Engineer: The target is the PqqD family protein from Polycladospora coralii: MNYMIFSYVKTHEVENGLFIYNEENGTCYGIEGIGGVIWKGIINENSLQVIIGNIRQGYHPGITLEQDVKEFIDQLLLNSLIKLR

The starting antibody Fv, numbered sequentially along each chain, is: VH: DVQLQESGPSLVKPSQTLSLTCSVTGDSLFDIPVSWIRKFPGNRLEYMGFVYSDGDAYYNPSLKSRISITRDTSKNQYYLDLNSVTTEDTATYYCANLVLTYWGQGTLVTVSA VL: DIVLTQSPATLSVTPGNSVSLSCRASQSIDSDLHWYQQKSHESPRLLIKYASSRMSGIPSRFSGSGSGTDFTLSINSVETEDFGMYFCQQSYSTPYTFGGGTKLEIK

Analyst: All structures and binding effects here are computed predictions, not measurements.

Engineer: How does heavy F30K alter recognition of the target?

Analyst: Predicted recognition is essentially unchanged, so the parent stays. Heavy Phe30 in CDR-H1 rests against target Asn25 and Thr27, whereas lysine only grazes Asn25. That aromatic contact seems to contribute little.

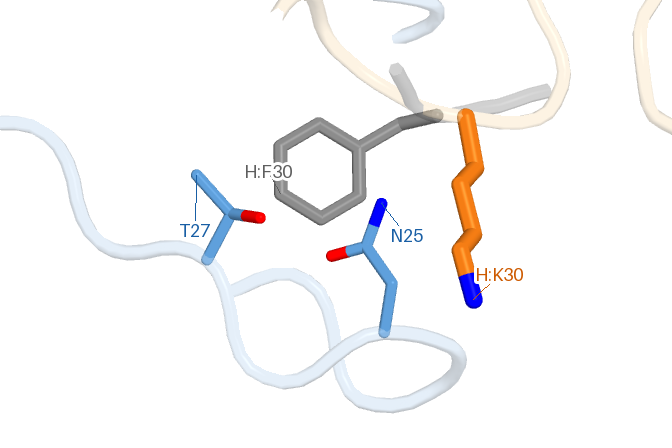
Heavy F30K near target Asn25 and Thr27, with the old side chain gray, the new one orange and target residues blue. Throughout, dashed lines are the polar contacts of just the one model drawn; a bond that most other predictions lack is treated as absent in the text.

Engineer: With light S53R, is binding tightened or loosened?

Analyst: Tightened, by the look of the prediction, and this becomes the parent. Light Ser53 in CDR-L2 hydrogen-bonds to target Glu71. Arginine reaches further, forming salt bridges with target Asp68 and Glu71, hydrogen-bonding to Thr64 and lying against Gln67 and Glu71. A long, positive side chain plausibly suits this acidic stretch of helix.

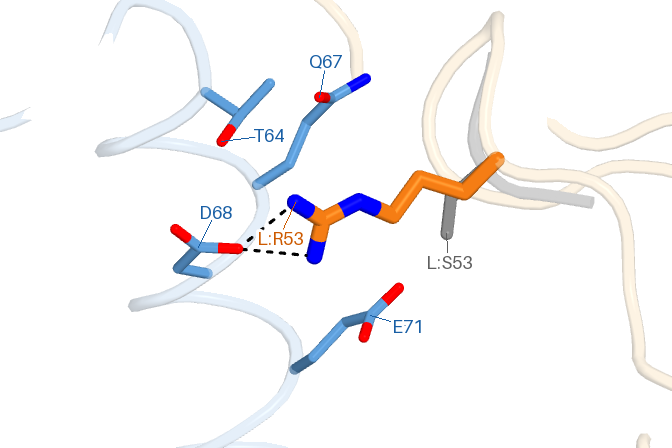
Light S53R with target Thr64, Gln67, Asp68 and Glu71.

Engineer: Briefly: heavy I32M+S53A and binding?

Analyst: The pair improves predicted binding and is carried forward. Heavy Met32 in CDR-H1, like isoleucine, only brushes target Leu78 and Ser80. Heavy Ala53 in CDR-H2 gives up serine's hydrogen bond to target Tyr8, leaving faint contact with Tyr8 and Ser80. These contacts don't explain the gain, and neither mutation can be credited alone.

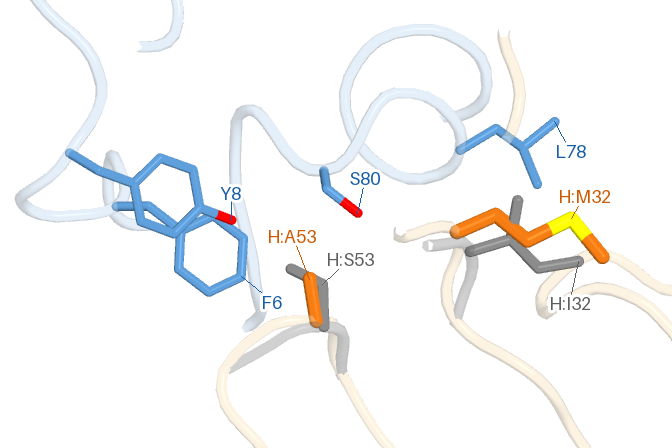
Heavy I32M+S53A with target Phe6, Tyr8, Leu78 and Ser80.

Engineer: Is the light Y50W variant a stronger binder than the parent, or a weaker one?

Analyst: Neither; it is expected to bind about equally and isn't kept. Both rings at this CDR-L2 position lie against target Lys70 and Asp74, and a backbone hydrogen bond to Gln67 persists. Tryptophan adds packing against Gln67 but loses the Glu71 contact and the hydrogen bond to Asp74, while light Arg53 lets go of target Glu71. The changes may offset each other.

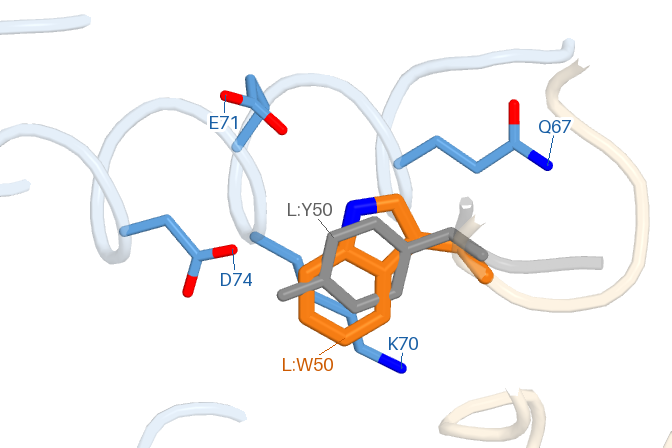
Light Y50W with target Gln67, Lys70, Glu71 and Asp74.

Engineer: Is heavy A53H+D54F+V99W harmful or helpful?

Analyst: Very harmful, according to the prediction, so the parent stands. In the parent, heavy Asp54 contacts target Phe6 and pairs with Lys83, while heavy Val99 in CDR-H3 sits against target Asp74 and Leu78. The variant cannot be placed reliably, so its contacts are unknown. Removing a salt bridge while enlarging three side chains may be too disruptive.

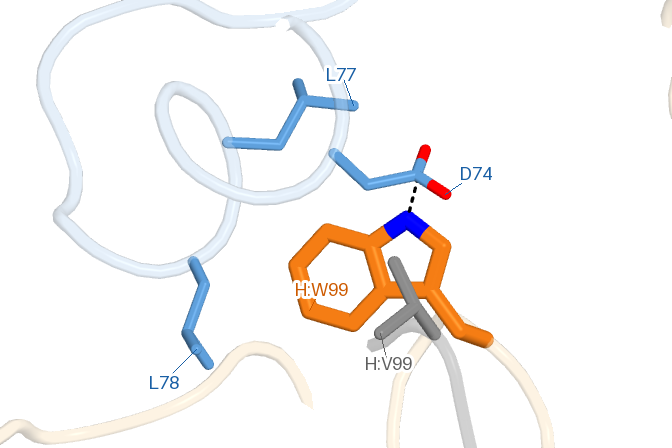
Heavy V99W with target Asp74, Leu77 and Leu78.

Engineer: Say we put in light Y50W+Y92D. Gain, loss, or no real change?

Analyst: No real change in computed binding, and the pair is set aside. Light Trp50 again lacks the hydrogen bond to target Asp74. Light Arg53 loses target Glu71 but gains a hydrogen bond to Gln67. Light position 92 in CDR-L3 scarcely reaches target Met1 with either side chain.

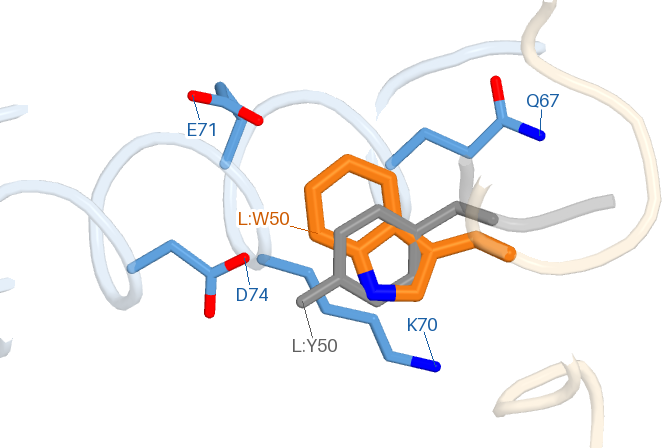
Light Y50W beside target Gln67, Lys70, Glu71 and Asp74.

Engineer: How does heavy F30L+L98W with light S31A alter recognition?

Analyst: Predicted recognition worsens sharply, and none is kept. Heavy Leu30 loses phenylalanine's contact with target Asn25, and light Ala31 skims target Gln67 where serine skims Lys70. Heavy Trp98 still meets target Leu77, now joined by heavy Pro33, and light Asp30 gains a salt bridge to target Lys70. Tryptophan's bulk in CDR-H3 is a suspect, but the contacts don't account for so large a drop.

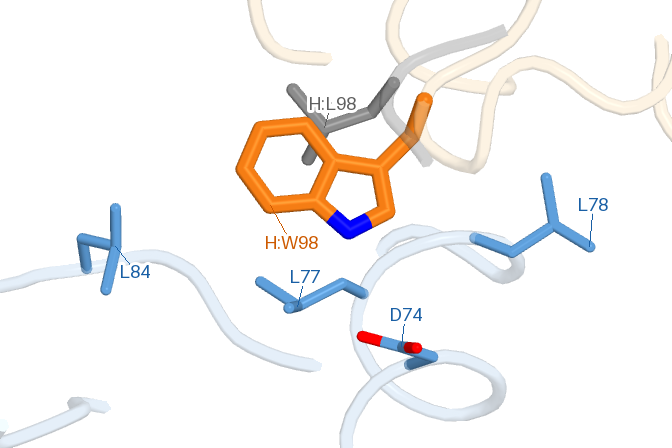
Heavy L98W with target Asp74, Leu77, Leu78 and Leu84.

Engineer: Does heavy P33F+Y52D+L98K tighten or loosen binding?

Analyst: It is predicted to loosen it greatly, so the parent remains. There, heavy Pro33 and Leu98 meet target Leu78 and Leu77 respectively, and heavy Tyr52 lies against target Phe6 and Lys83 while hydrogen-bonding to the Leu84 backbone. No trustworthy arrangement emerges for the variant. Charges probably fit poorly into these largely nonpolar contacts.

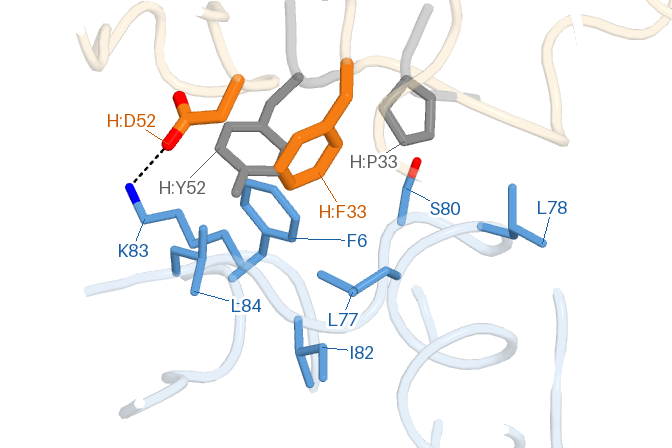
Heavy P33F+Y52D with target Phe6, Leu77, Leu78, Lys83 and Leu84.

Engineer: Briefly: heavy P33F alone and binding?

Analyst: It severely impairs modelled binding and is dropped. Phenylalanine in CDR-H1 meets target Ser80 instead of Leu78. Heavy Asp31 loses its backbone hydrogen bond to target Ser80, and heavy Asn97 loses target Leu78. New contacts, heavy Tyr52 with target Leu84 and light Tyr96 with target Met1, don't compensate. Compact, rigid proline likely helps seat the surrounding loops.

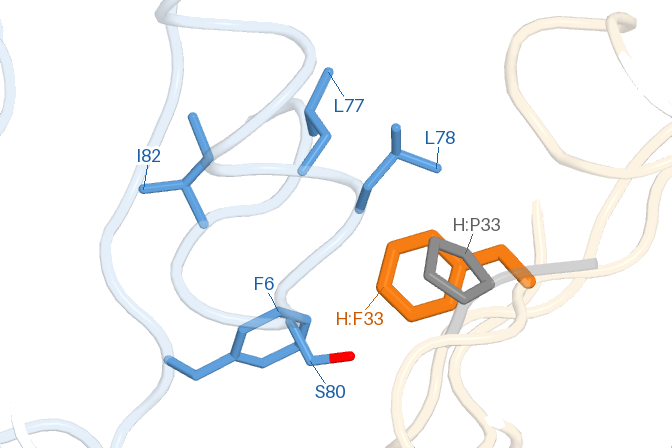
Heavy P33F with target Phe6, Leu77, Leu78, Ser80 and Ile82.

Engineer: Does heavy A53Y+V99Y with light S93H make a stronger binder or a weaker one?

Analyst: A far weaker one in the prediction, so it isn't adopted. Heavy Tyr53 engages target Tyr8 and Glu24, where alanine makes little contact. Heavy Tyr99 keeps valine's partners, adding target Leu77 and a hydrogen bond to Asp74. However, heavy Leu98 loses target Leu77, light Ser52 loses its hydrogen bond to target Gln67, and light His93 lacks serine's faint contact with target Met1. Despite other new light-chain contacts, the larger rings may disturb the fit.

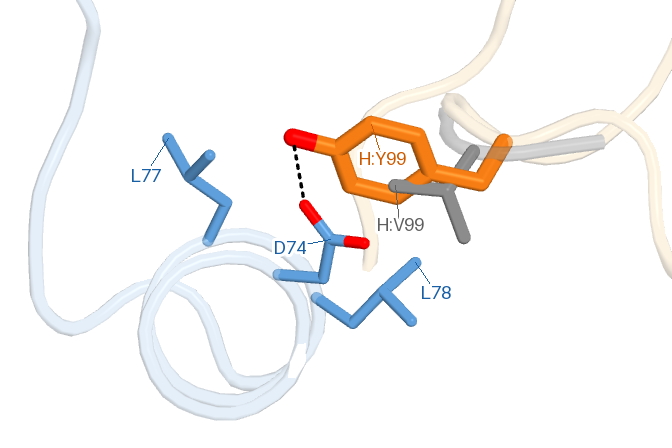
Heavy V99Y with target Asp74, Leu77 and Leu78.

Engineer: Is light S31I+Y50W+T94L harmful or helpful?

Analyst: Helpful, as modelled, and it becomes the parent. Light Ile31 in CDR-L1 lies across target Glu66, Gln67 and Lys70, where serine hardly reaches Lys70. Light Leu94 in CDR-L3 finds target Leu84, where threonine has no stable partner. Light Asp30 gains a salt bridge to target Lys70. Light Trp50 favors target Gln67 and Lys70 over Glu71 and Asp74, and light Arg53 again loses target Glu71. Since Y50W alone is neutral, the new aliphatic packing is the likelier cause, though this step can't apportion it.

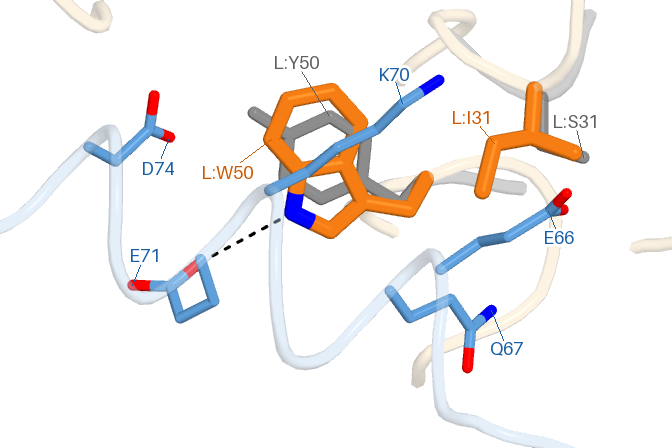
Light S31I+Y50W with target Glu66, Gln67, Lys70, Glu71 and Asp74.

Engineer: Say we introduce light I31D+W50Y+R53T. Gain, loss, or no real change?

Analyst: A predicted loss, so the parent holds. Light Asp31 trades isoleucine's packing for a salt bridge to target Lys70, but sits near the likewise negative Glu66. Light Thr53 loses the bridge to target Asp68, and light Lys49 its bridge to target Asp74, although light Tyr50 regains its hydrogen bond there. Lost packing and poorer charge matching could both contribute.

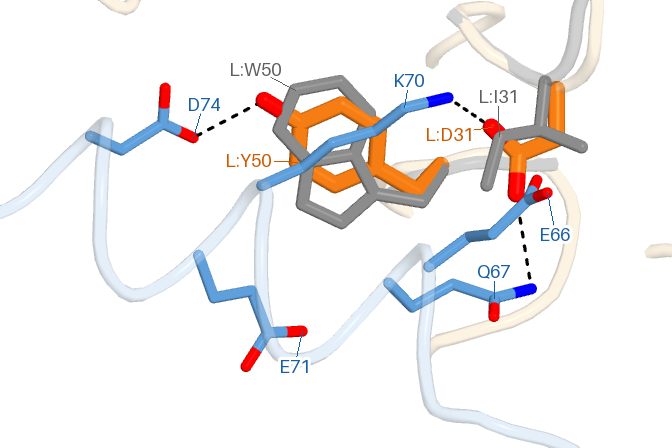
Light I31D+W50Y with target Glu66, Gln67, Lys70, Glu71 and Asp74.

Engineer: How does heavy Y52I with light I31W alter recognition?

Analyst: Computed recognition becomes much worse, and both are discarded. The complex is too uncertain to assign contacts. Heavy Ile52 cannot offer tyrosine's ring to target Phe6 and Lys83, or its hydroxyl to the Leu84 backbone. Light Trp31 may also be too large for isoleucine's place on the target helix.

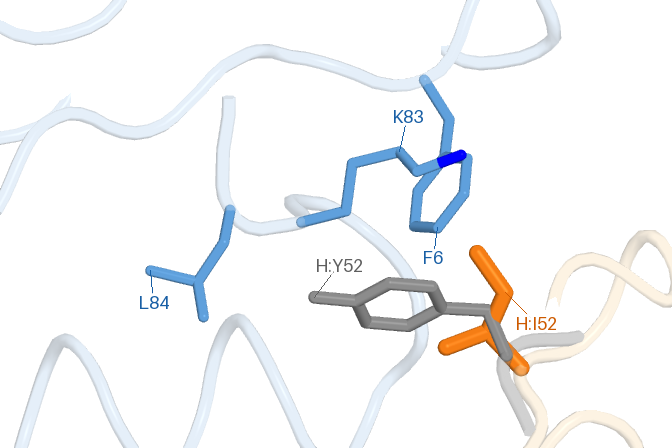
Heavy Y52I, overlaid on the parent's pose, with target Phe6, Lys83 and Leu84.

Engineer: With heavy D31S, is binding tightened or loosened?

Analyst: Seemingly neither, going by the prediction, so aspartate stays. Heavy Ser31 loses the hydrogen bond to target Asn25 but keeps the backbone one to Ser80. As with heavy F30K, contact with target Asn25 appears to matter little.

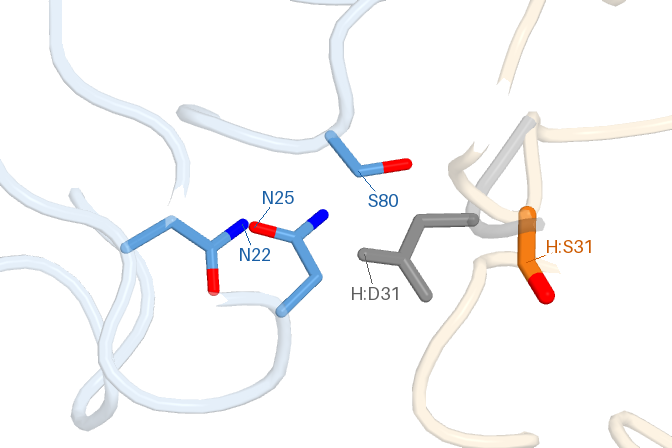
Heavy D31S with target Asn22, Asn25 and Ser80.

Engineer: Briefly: heavy L98D+V99I with light S52Q, and binding?

Analyst: They impair predicted binding and aren't retained. Heavy Asp98 nearly loses target Leu77, which heavy Ile99 picks up, and heavy Pro33 leaves target Leu78. Light Gln52 leans on target Gln67 without serine's hydrogen bond, and nearby polar contacts rearrange. A charge beside the target's leucines is a plausible cost, though it isn't isolated.

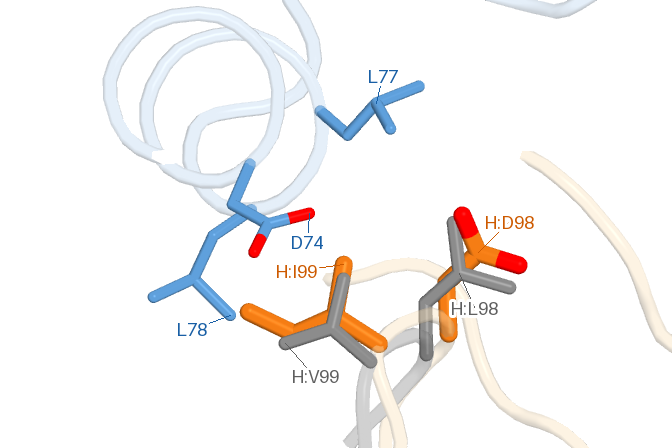
Heavy L98D+V99I with target Asp74, Leu77 and Leu78.

Engineer: Is the light Y92D variant stronger or weaker than the parent?

Analyst: Neither; its expected binding is about equivalent, and tyrosine stays. Both side chains make only glancing contact with target Met1, which suggests a peripheral position.

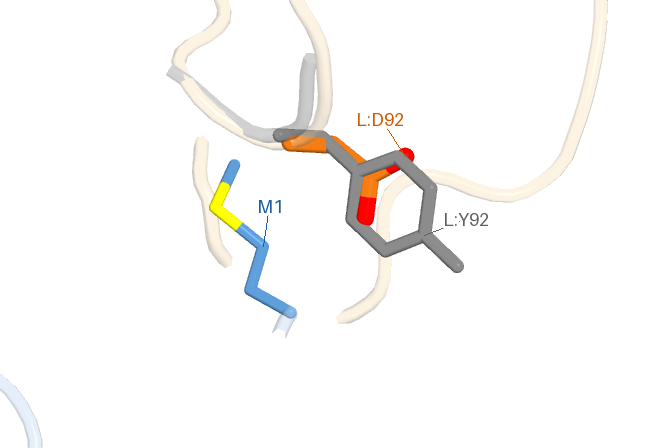
Light Y92D with target Met1.

Engineer: Is heavy Y52A with light W50Y harmful or helpful?

Analyst: Strongly harmful in the model, so the parent is unchanged. No dependable binding geometry appears. Light Tyr50 is tolerated in earlier parents, so suspicion falls on heavy Ala52, which lacks the ring and hydroxyl that engage target Phe6, Lys83 and Leu84.

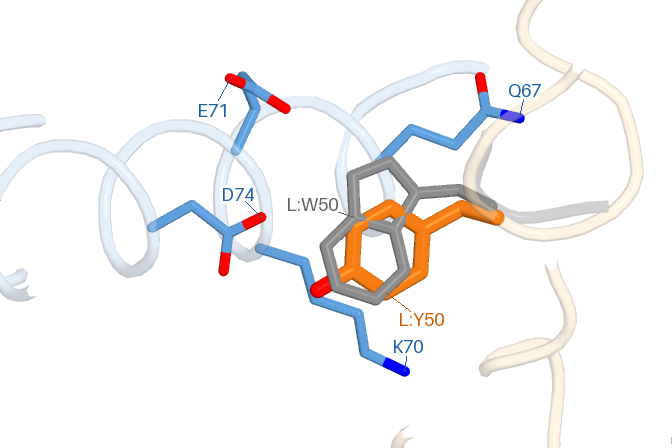
Light W50Y, overlaid on the parent's pose, with target Gln67, Lys70, Glu71 and Asp74.

Engineer: Say we make light W50Y+R53S. Gain, loss, or no real change?

Analyst: No real change is predicted, and the parent is kept. Light Tyr50 recovers contact with target Glu71 and its hydrogen bond to Asp74. Light Ser53 exchanges the salt bridge to target Asp68 for a hydrogen bond to Glu71, while light Lys49 touches target Glu71 without bridging it. In this background, the starting pair seems to serve about as well.

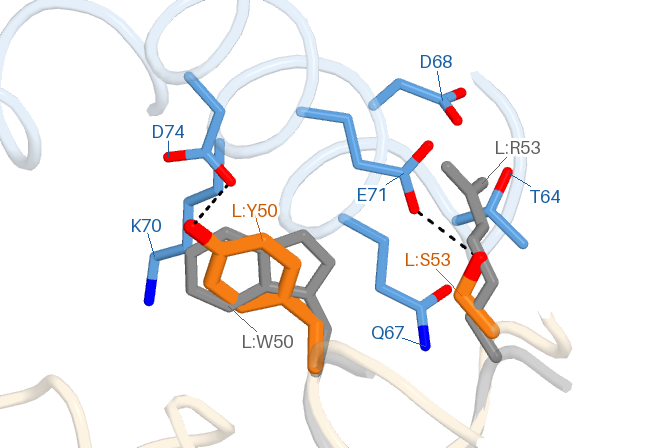
Light W50Y+R53S with target Thr64, Gln67, Asp68, Lys70, Glu71 and Asp74.

Engineer: Which design is best overall?

Analyst: The one carrying heavy I32M+S53A and light S31I+Y50W+S53R+T94L. It has a confidently modelled interface and is predicted to bind far better than the start: VH: DVQLQESGPSLVKPSQTLSLTCSVTGDSLFDMPVSWIRKFPGNRLEYMGFVYADGDAYYNPSLKSRISITRDTSKNQYYLDLNSVTTEDTATYYCANLVLTYWGQGTLVTVSA VL: DIVLTQSPATLSVTPGNSVSLSCRASQSIDIDLHWYQQKSHESPRLLIKWASRRMSGIPSRFSGSGSGTDFTLSINSVETEDFGMYFCQQSYSLPYTFGGGTKLEIK

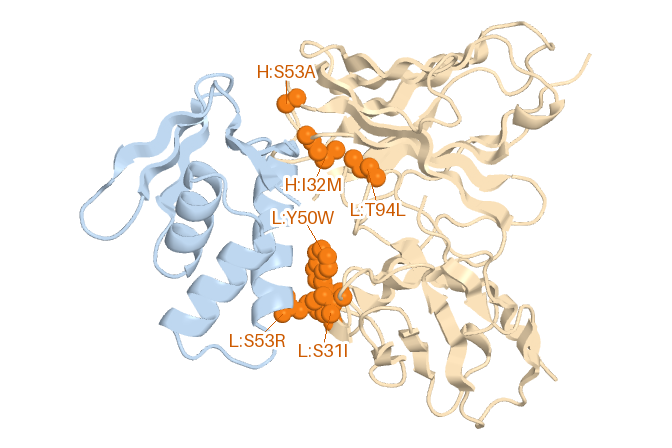
The final complex, with the target pale blue, the binder pale orange and side chains that differ from the start as orange spheres.

Engineer: What does this target want from a binder?

Analyst: On the heavy chain, the predictions favor modest nonpolar side chains against target Leu77 and Leu78, supplied by heavy Pro33, Leu98 and Val99. They also favor heavy Tyr52 against target Phe6, Lys83 and Leu84, with heavy Asp54 and Asp56 pairing with that lysine. Of these positions, only Pro33 is changed alone. Heavy Met32 and Ala53 help as a pair, for unclear reasons.

On the light chain, they favor the aliphatic pair of Ile31, against target Glu66, Gln67 and Lys70, and Leu94, against target Leu84. Light position 50 accepts tyrosine or tryptophan. Charges complement the target helix, with light Asp30 and Asp32 facing target Lys70, and light Lys49 facing target Glu71 and Asp74. Light Arg53 helps beside Tyr50, but its advantage isn't evident beside Trp50.

They argue against phenylalanine at heavy 33, and against combinations that replace heavy Tyr52, put large rings at heavy 53, 98 or 99, charge heavy 98, or place an acid at light 31. Extra contacts alone don't ensure better predicted binding when existing ones are displaced.